# A nanobody against the helical face of a DUF1476 protein

The target, a DUF1476 domain-containing protein from Rhizobiaceae, presents a largely helical site where leucine, valine and phenylalanine lie among acidic and basic side chains. A binder has to cover the nonpolar surface while accommodating the charges around it. Nothing here has been made or assayed, and all structures and binding effects are computed.

Target sequence: MNALKLRANAHEIGYALDEKNQFLASARRNKRLGQWAGEMLGKSDVDAYADAVVLSGLERHNGEFAHIRRDFDSAGVGVSDEDIHSQMSNMLRDVLLEMRKV

Starting nanobody: EVQLVESGGGLVQPGGSLRLSCTTSTSLGPELIIGWYRQAPGKQRELVASISSSGSVVYADSMKGRFTISRDNARNTVFLEMNNLTTEDTAVYYCNAIDLSWPHPLVRYWGQGTQVTVSS

Predicted complex (target, then binder):
């Protein structure tokens, strides 16, 4: 799922993507995603929260999404699944554009 | 660049314990995630456990309750304590560093691995 979206986004911006870069893009995206979610949750240490989100994505497929969804539900943060996925797509595009400049 | 050196592997009987060490060539930075992966013969390399600079940890489901990851920043070392080992745990264990810092082009480093063999 995430790999298919990643390749689709890379094709859109004309970036050739191998498996190493797919992994890197996903990990960097998840750091930004976790920072955003940590701010929405009012975490005192947003970077520590973001690290936990990155680790959840390493543990299992879609682990980053599930981590954030659970915490948003528990905290009563009214962000829809569609809005979370939109953030994930936007951040992935940003990461891919940054990697292409290399 | 980060160099990783694993140690502590060896031969152990079923039910035994081992402690693996991964020492880095530089201090463990705030963006560096250290993990242990393993690869058994004929299998793909799989996650065992990872630890962030803030101390957050994750374990693969099959390792929960038996393995413990920890870090000693003063010694630039990450440990994997493995208990109640079975023959299914026989593999080469690799230390891995993921550098989330931007704009570094190389964000993943591997050690050479240490063999763990669980046999009667």
């Amino acid at each position: 799922m995430n790999a298919l979206k990643l390749r689709a986004n890379a094709h859109e911006i004309g970036y050739a993507l191998d498996e190493k870069n797919q992994f890197l893009a996903s990990a960097r995206r998840n750091k930004r995603l976790g920072q955003w979610a940590g701010e929405m949750l009012g975490k005192s240490d947003v970077d520590a929260y973001a690290d936990a989100v990155v680790l959840s994505g390493l543990e299992r497929h879609n682990g980053e999404f599930a981590h954030i969804r659970r915490d948003f539900d528990s905290a009563g943060v009214g962000v829809s699944d569609e809005d979370i996925h939109s953030q994930m797509s936007n951040m992935l595009r940003d990461v891919l554009l940054e990697m292409r400049k290399v | 660049e980060v160099q990783l050196v694993e140690s502590g592997g060896g031969l152990v009987q079923p039910g035994g314990s081992l402690r693996l060490s991964c020492t880095t060539s530089t201090s463990l930075g705030p963006e560096l995630i250290i993990g242990w992966y393993r690869q058994a013969p004929g299998k793909q390399r799989e996650l065992v456990a990872s630890i962030s600079s803030s101390g957050s940890v994750v374990y693969a489901d099959s390792m929960k309750g038996r393995f413990t990851i920890s870090r000693d920043n003063a010694r630039n070392t990450v440990f994997l304590e493995m208990n109640n080992l079975t023959t299914e745990d026989t593999a080469v264990y690799y230390c891995n560093a993921i550098d989330l810092s931007w704009p570094h082009p190389l964000v993943r480093y591997w050690g050479q691995g240490t063999q763990v063999t669980v046999s009667s």

Residues are numbered sequentially along each chain, not by an antibody scheme, and mutations always refer to the binder. The starting design is the current lead until a candidate displaces it.

## The CDR2 edge and the CDR3 loop

S56D is predicted to weaken binding. The CDR2 serine rests against target Ala52, whereas the aspartate candidate has no reliable docked structure. A carboxylate may be poorly suited to a methyl neighbor.

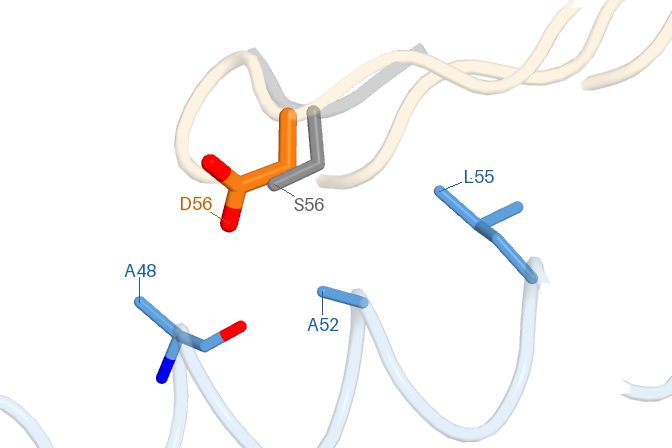
S56D near target Ala48, Ala52 and Leu55, with the old side chain gray, the new one orange and target residues blue. Only one of the repeated predictions is pictured each time, with dashes for its possible hydrogen bonds; the text follows the consensus of the predictions, so the two can differ.

W102H/P105V/V107I, all in CDR3, also weakens predicted binding. In the lead, binder Trp102 lies against target Arg28, Glu98 and Met99, Pro105 grazes target Val102, and Val107 meets target Leu24. The candidate cannot be placed with confidence, and no single mutation can be blamed.

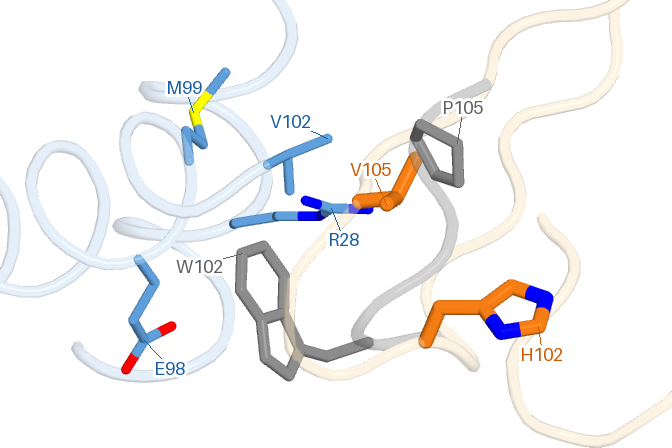
W102H and P105V, laid onto the earlier design's pose, near target Arg28, Glu98, Met99 and Val102.

With S56R, binding is expected to weaken. A long cation replaces the serine beside target Ala52, and the docking is uncertain. Neither charge suits this position so far.

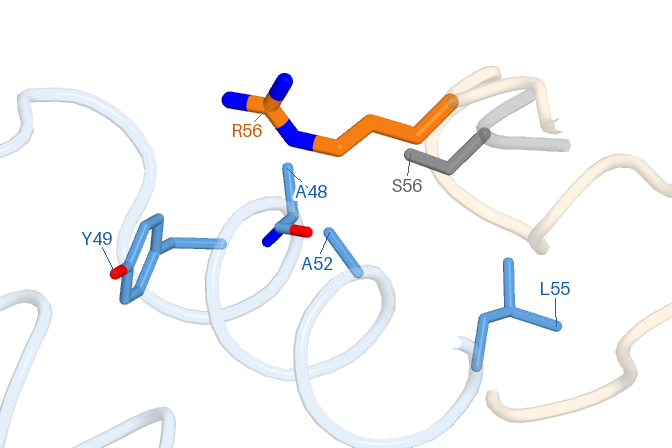
S56R near target Ala48, Tyr49, Ala52 and Leu55.

V107G is predicted to strengthen binding greatly and becomes the current lead. The valine sat against target Leu24, while glycine only brushes Leu24 and Arg28. Reduced contact does not explain a gain, but removing a branched side chain may let CDR3 settle more comfortably.

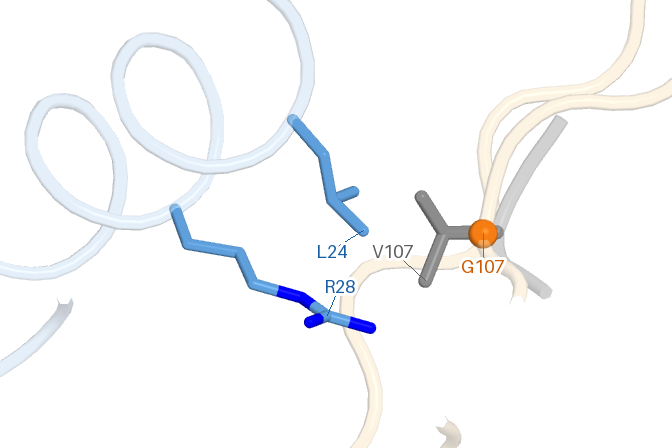
V107G beside target Leu24 and Arg28.

## CDR2 and CDR1 along the Asp51 helix

S52A strengthens predicted binding and is carried forward. Both serine and alanine sit against target Asp51, so a methyl group appears sufficient, perhaps because it spares the cost of burying a hydroxyl. Elsewhere, binder His104 gains contact with target Val102, and binder Leu100 leaves target Lys31.

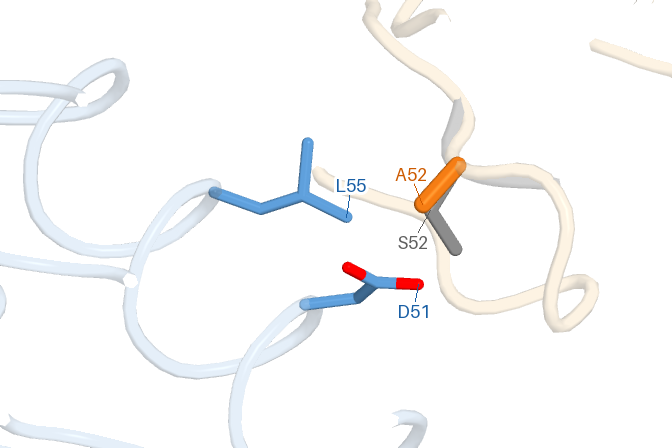
S52A beside target Asp51 and Leu55.

S56R, now on this new lead, is predicted to weaken binding. Arginine keeps the serine's contact with target Ala52, reaches Ala48 and hydrogen-bonds to its backbone, while framework Leu47 loses target Glu59. In CDR3, Asp99 gains a backbone hydrogen bond to target Arg28, and Leu100 meets target Arg28 and Lys31. The added contacts evidently do not compensate, possibly because confining a flexible, charged side chain is costly.

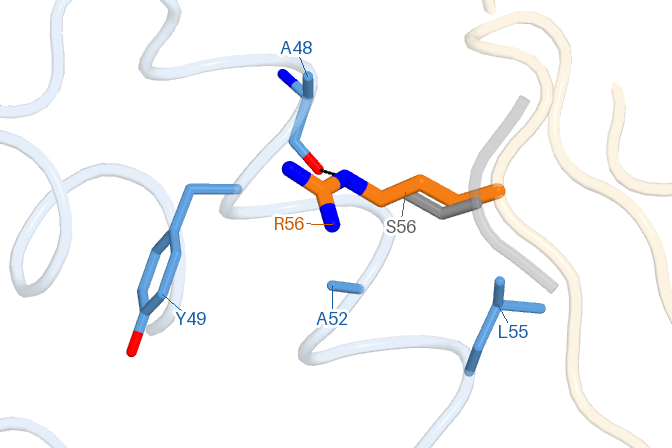
S56R near target Ala48, Tyr49, Ala52 and Leu55.

For I51R, the prediction is weaker binding. Either side chain at this CDR2 position scarcely reaches target Leu55, and binder His104 loses target Val102. The isoleucine may matter mainly in supporting the nanobody's own fold.

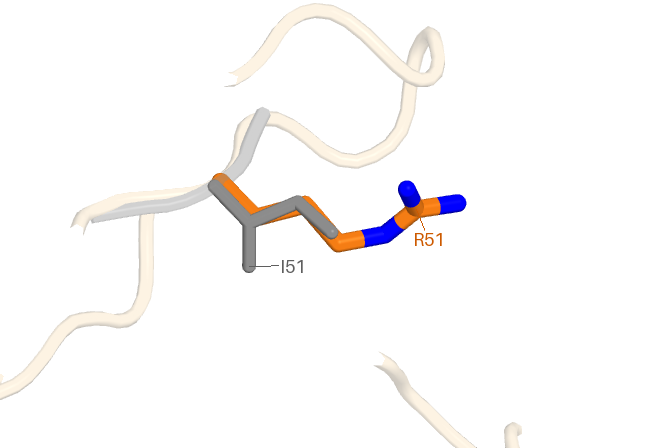
I51R, with no target residue close enough to be drawn.

I33V is expected to weaken binding. The CDR1 isoleucine presses on target Val54, but the shorter valine only skims target Leu55 and Leu58, suggesting that nonpolar reach matters. The extra contacts of binder Asp99 and Leu100 reappear, while binder His104 loses target Val102.

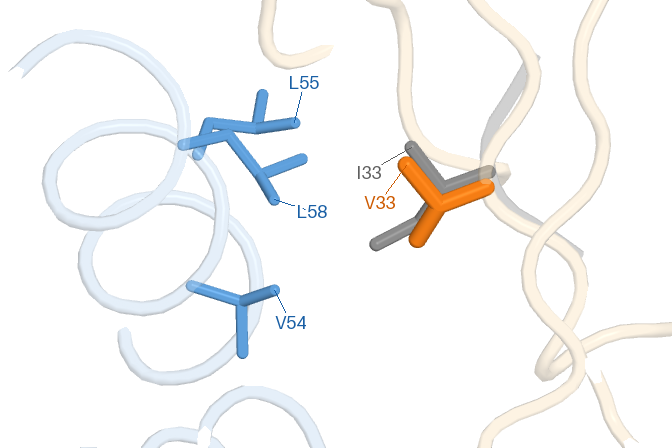
I33V facing target Val54, Leu55 and Leu58.

I33N/Y59R is predicted to weaken binding sharply. Asparagine makes only slight contact with target Val54 and Leu55, and CDR2 position 59 stays at the fringe of target Glu59. Binder Trp102 and His104 lose their packing with target Glu98 and Val102, respectively. A polar amide on a greasy patch is a plausible cause, although the mutations are not separated.

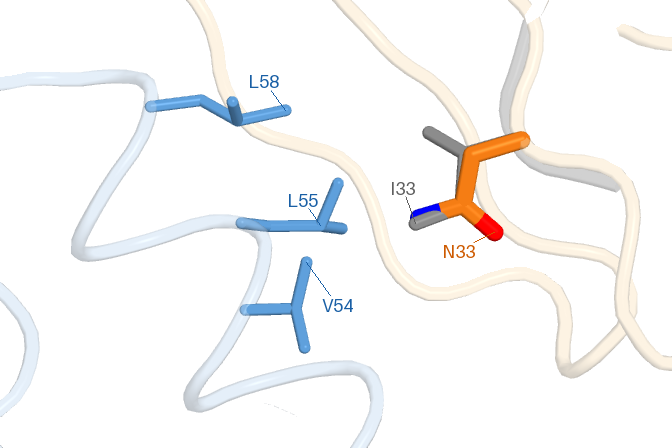
I33N facing target Val54, Leu55 and Leu58.

## The CDR3 tip and the CDR2 rim

W102R leaves predicted binding about the same, and the lead stays. Tryptophan hydrogen-bonds to target Glu98 and lies against Glu98 and Met99, whereas arginine makes a backbone hydrogen bond to target Arg28. The Asp99 and Leu100 contacts return on the binder, and its Leu47 loses target Glu59. The large ring seems replaceable.

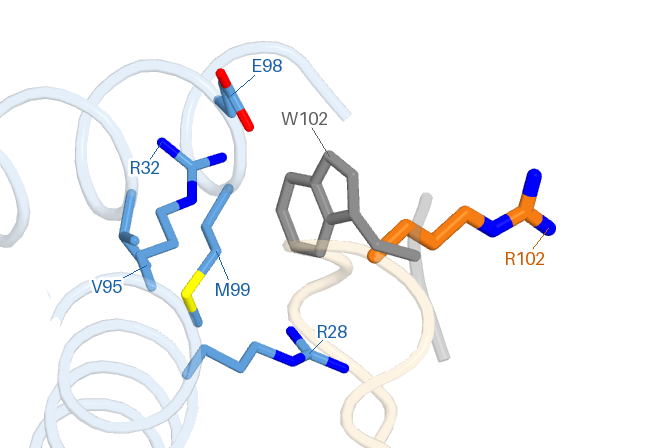
W102R among target Arg28, Arg32, Val95, Glu98 and Met99.

L100R brings a large predicted weakening of binding. The leucine nestles against target Ala27, and the arginine candidate has no dependable pose. A cation between target Arg28 and Lys31 would probably be repelled while also spoiling a nonpolar contact.

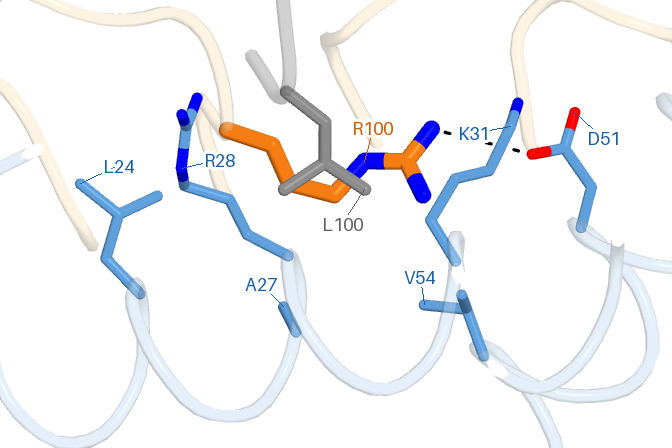
L100R among target Leu24, Ala27, Arg28, Lys31, Asp51 and Val54.

A52L/S54T/S56Y is also predicted to weaken binding severely. The small CDR2 residues it replaces fit against target Asp51, Ala48 and Ala52, respectively. Enlarging them together leaves the docking unresolved, which suggests crowding against the helix.

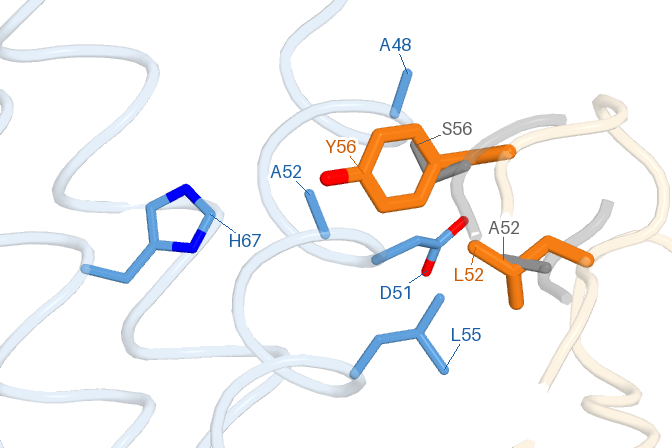
S56Y and A52L near target Ala48, Asp51, Ala52, Leu55 and His67.

I98L/W102P makes little difference to predicted binding and is not kept. Leucine preserves the isoleucine's contacts with target Phe23 and Leu58, while proline gives up the tryptophan's interactions and merely grazes target Arg32 and Glu98. Gains at binder Asp99 and Leu100 may offset this and the losses at binder Leu47 and His104.

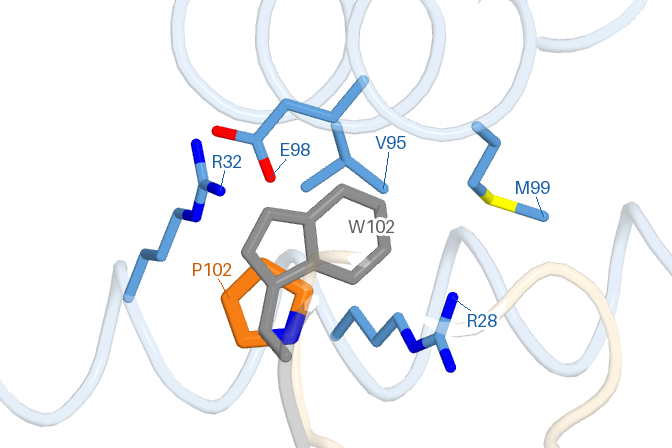
W102P among target Arg28, Arg32, Val95, Glu98 and Met99.

Y59K/P103I is expected to weaken binding. Lysine, like tyrosine, hardly engages target Glu59, and isoleucine loses the proline's slight touch on target Val102. Binder His104 also leaves that valine. The Asp99 and Leu100 gains recur on the binder, so they alone are no sign of improvement.

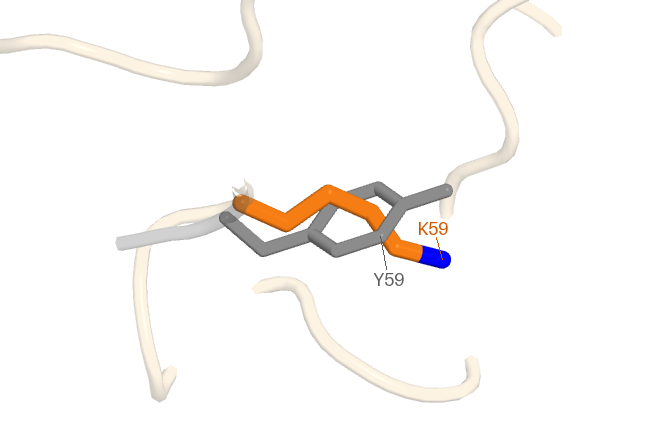
Y59K, with no target residue close enough to be drawn.

## CDR3 along the Lys20 to Lys31 helix

L106D/R108L is predicted to strengthen binding and becomes the current lead. Position 106 trades contact with target Leu24 and Met99 for a slight approach to target Lys20. Leu108 keeps the arginine's contact with target Phe23 and adds Lys20. Binder Leu47 gains target Leu58, binder Asp99 and Leu100 engage target Arg28, and binder Ile33 loses target Val54. Less positive charge near this basic helix may help, though neither mutation is isolated.

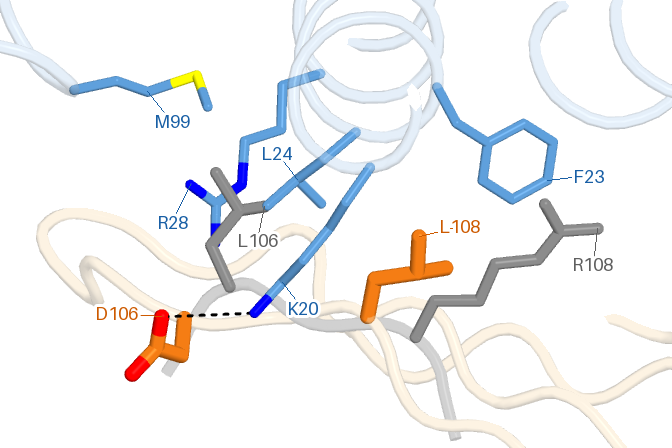
R108L and L106D near target Lys20, Phe23, Leu24, Arg28 and Met99.

Predicted binding is essentially unchanged by D106S, which is set aside. A faint contact with target Lys20 gives way to one with Arg28. The carboxylate therefore seems unnecessary for the preceding gain.

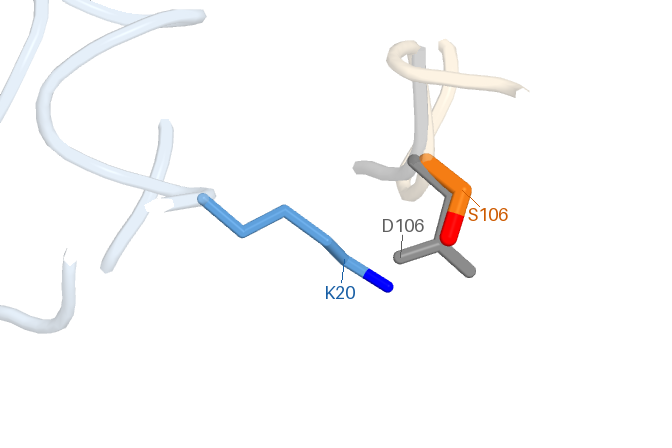
D106S near target Lys20.

V57T/W102G/H104S strengthens predicted binding and takes over as the current lead. CDR2 position 57 remains marginal to target Leu55. Glycine gives up the tryptophan's packing on target Glu98 and just brushes target Arg28, while serine keeps the histidine's backbone hydrogen bond to Arg28. Binder Pro103 now makes its own backbone hydrogen bond to Arg28 and rests on target Val102, although binder Leu47 loses target Leu58. A slimmer loop may approach more closely, but the credit belongs to the set.

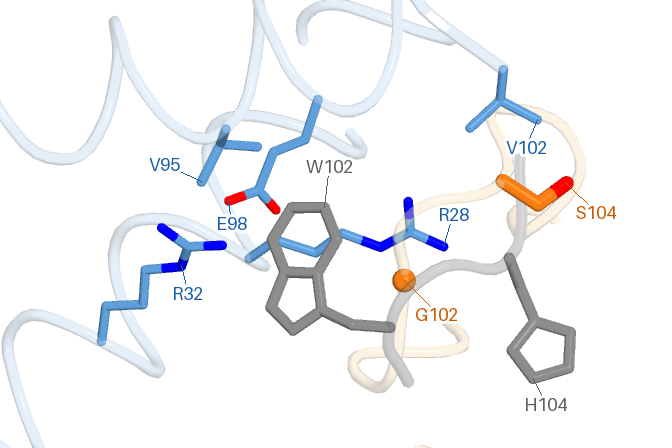
H104S and W102G near target Arg28, Arg32, Val95, Glu98 and Val102.

P103G has no clear effect on predicted binding, so proline stays. Glycine loses the hydrogen bond to target Arg28 and the packing against target Glu98 and Val102. The contacts do not explain why this costs so little.

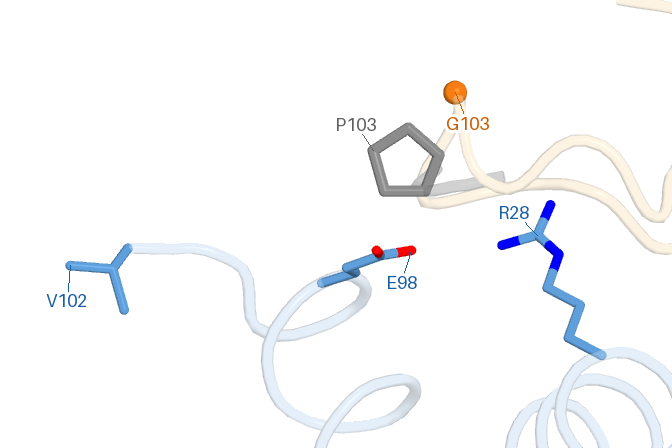
P103G near target Arg28, Glu98 and Val102.

With Y59I/D99E/L100V, predicted binding holds about level, and the lead is retained. Position 59 remains peripheral, and binder Glu99 preserves the backbone hydrogen bond to target Arg28. Where leucine spans target Ala27, Arg28, Lys31 and Val54, valine keeps only Lys31. Binder Ile33 and Leu47 regain target Val54 and Leu58, perhaps compensating, and binder Gly102 replaces Pro103 in bonding to Arg28.

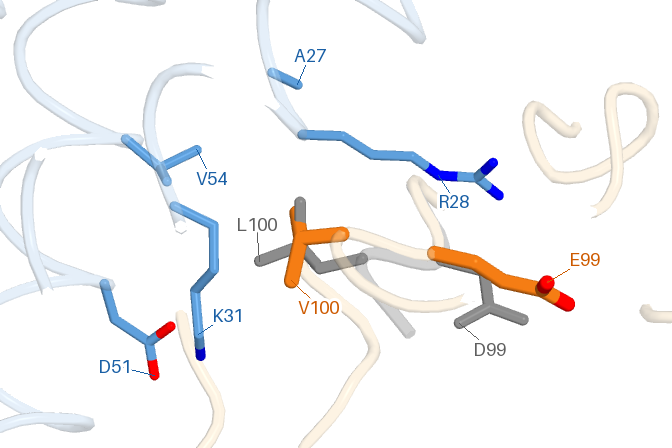
L100V and D99E near target Ala27, Arg28, Lys31, Asp51 and Val54.

## The whole interface

The best design carries S52A/V57T/W102G/H104S/L106D/V107G/R108L. It is predicted to bind far more strongly than the starting nanobody, with a confidently modelled interface.

Final nanobody: EVQLVESGGGLVQPGGSLRLSCTTSTSLGPELIIGWYRQAPGKQRELVASIASSGSTVYADSMKGRFTISRDNARNTVFLEMNNLTTEDTAVYYCNAIDLSGPSPDGLYWGQGTQVTVSS

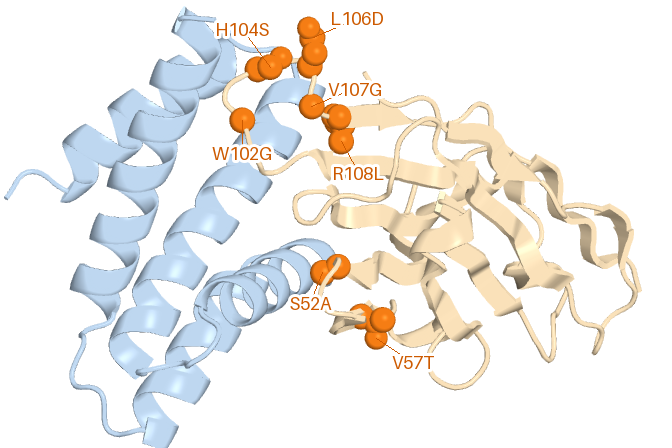
The final complex, with the target pale blue, the binder pale orange and side chains that differ from the start shown as orange spheres.

The predictions favor aliphatic side chains over the target's nonpolar center. Binder Ile33 and Val58 cover target Leu55, binder Ile98 meets target Phe23 and Leu58, binder Leu100 spans target Ala27 to Lys31 and Val54, and binder Leu108 lies on target Lys20 and Phe23. At the edge, framework Asp61 forms a salt bridge with target Arg60, though it also sits near the like-charged target Glu59.

They also favor small residues at binder positions 52, 54 and 56, and glycine at 107. A compact CDR3 tip appears to suit target Arg28, which makes hydrogen bonds with the backbone at binder positions 99, 103 and 104. Positions 102 and 106 tolerate varied side chains.

The changes to avoid, on these predictions, are charge at binder position 56, arginine at 51 or 100, shortening Ile33, and enlarging the small CDR2 residues together. Fit seems to matter more than added contact, since the largest predicted gain comes from removing a side chain.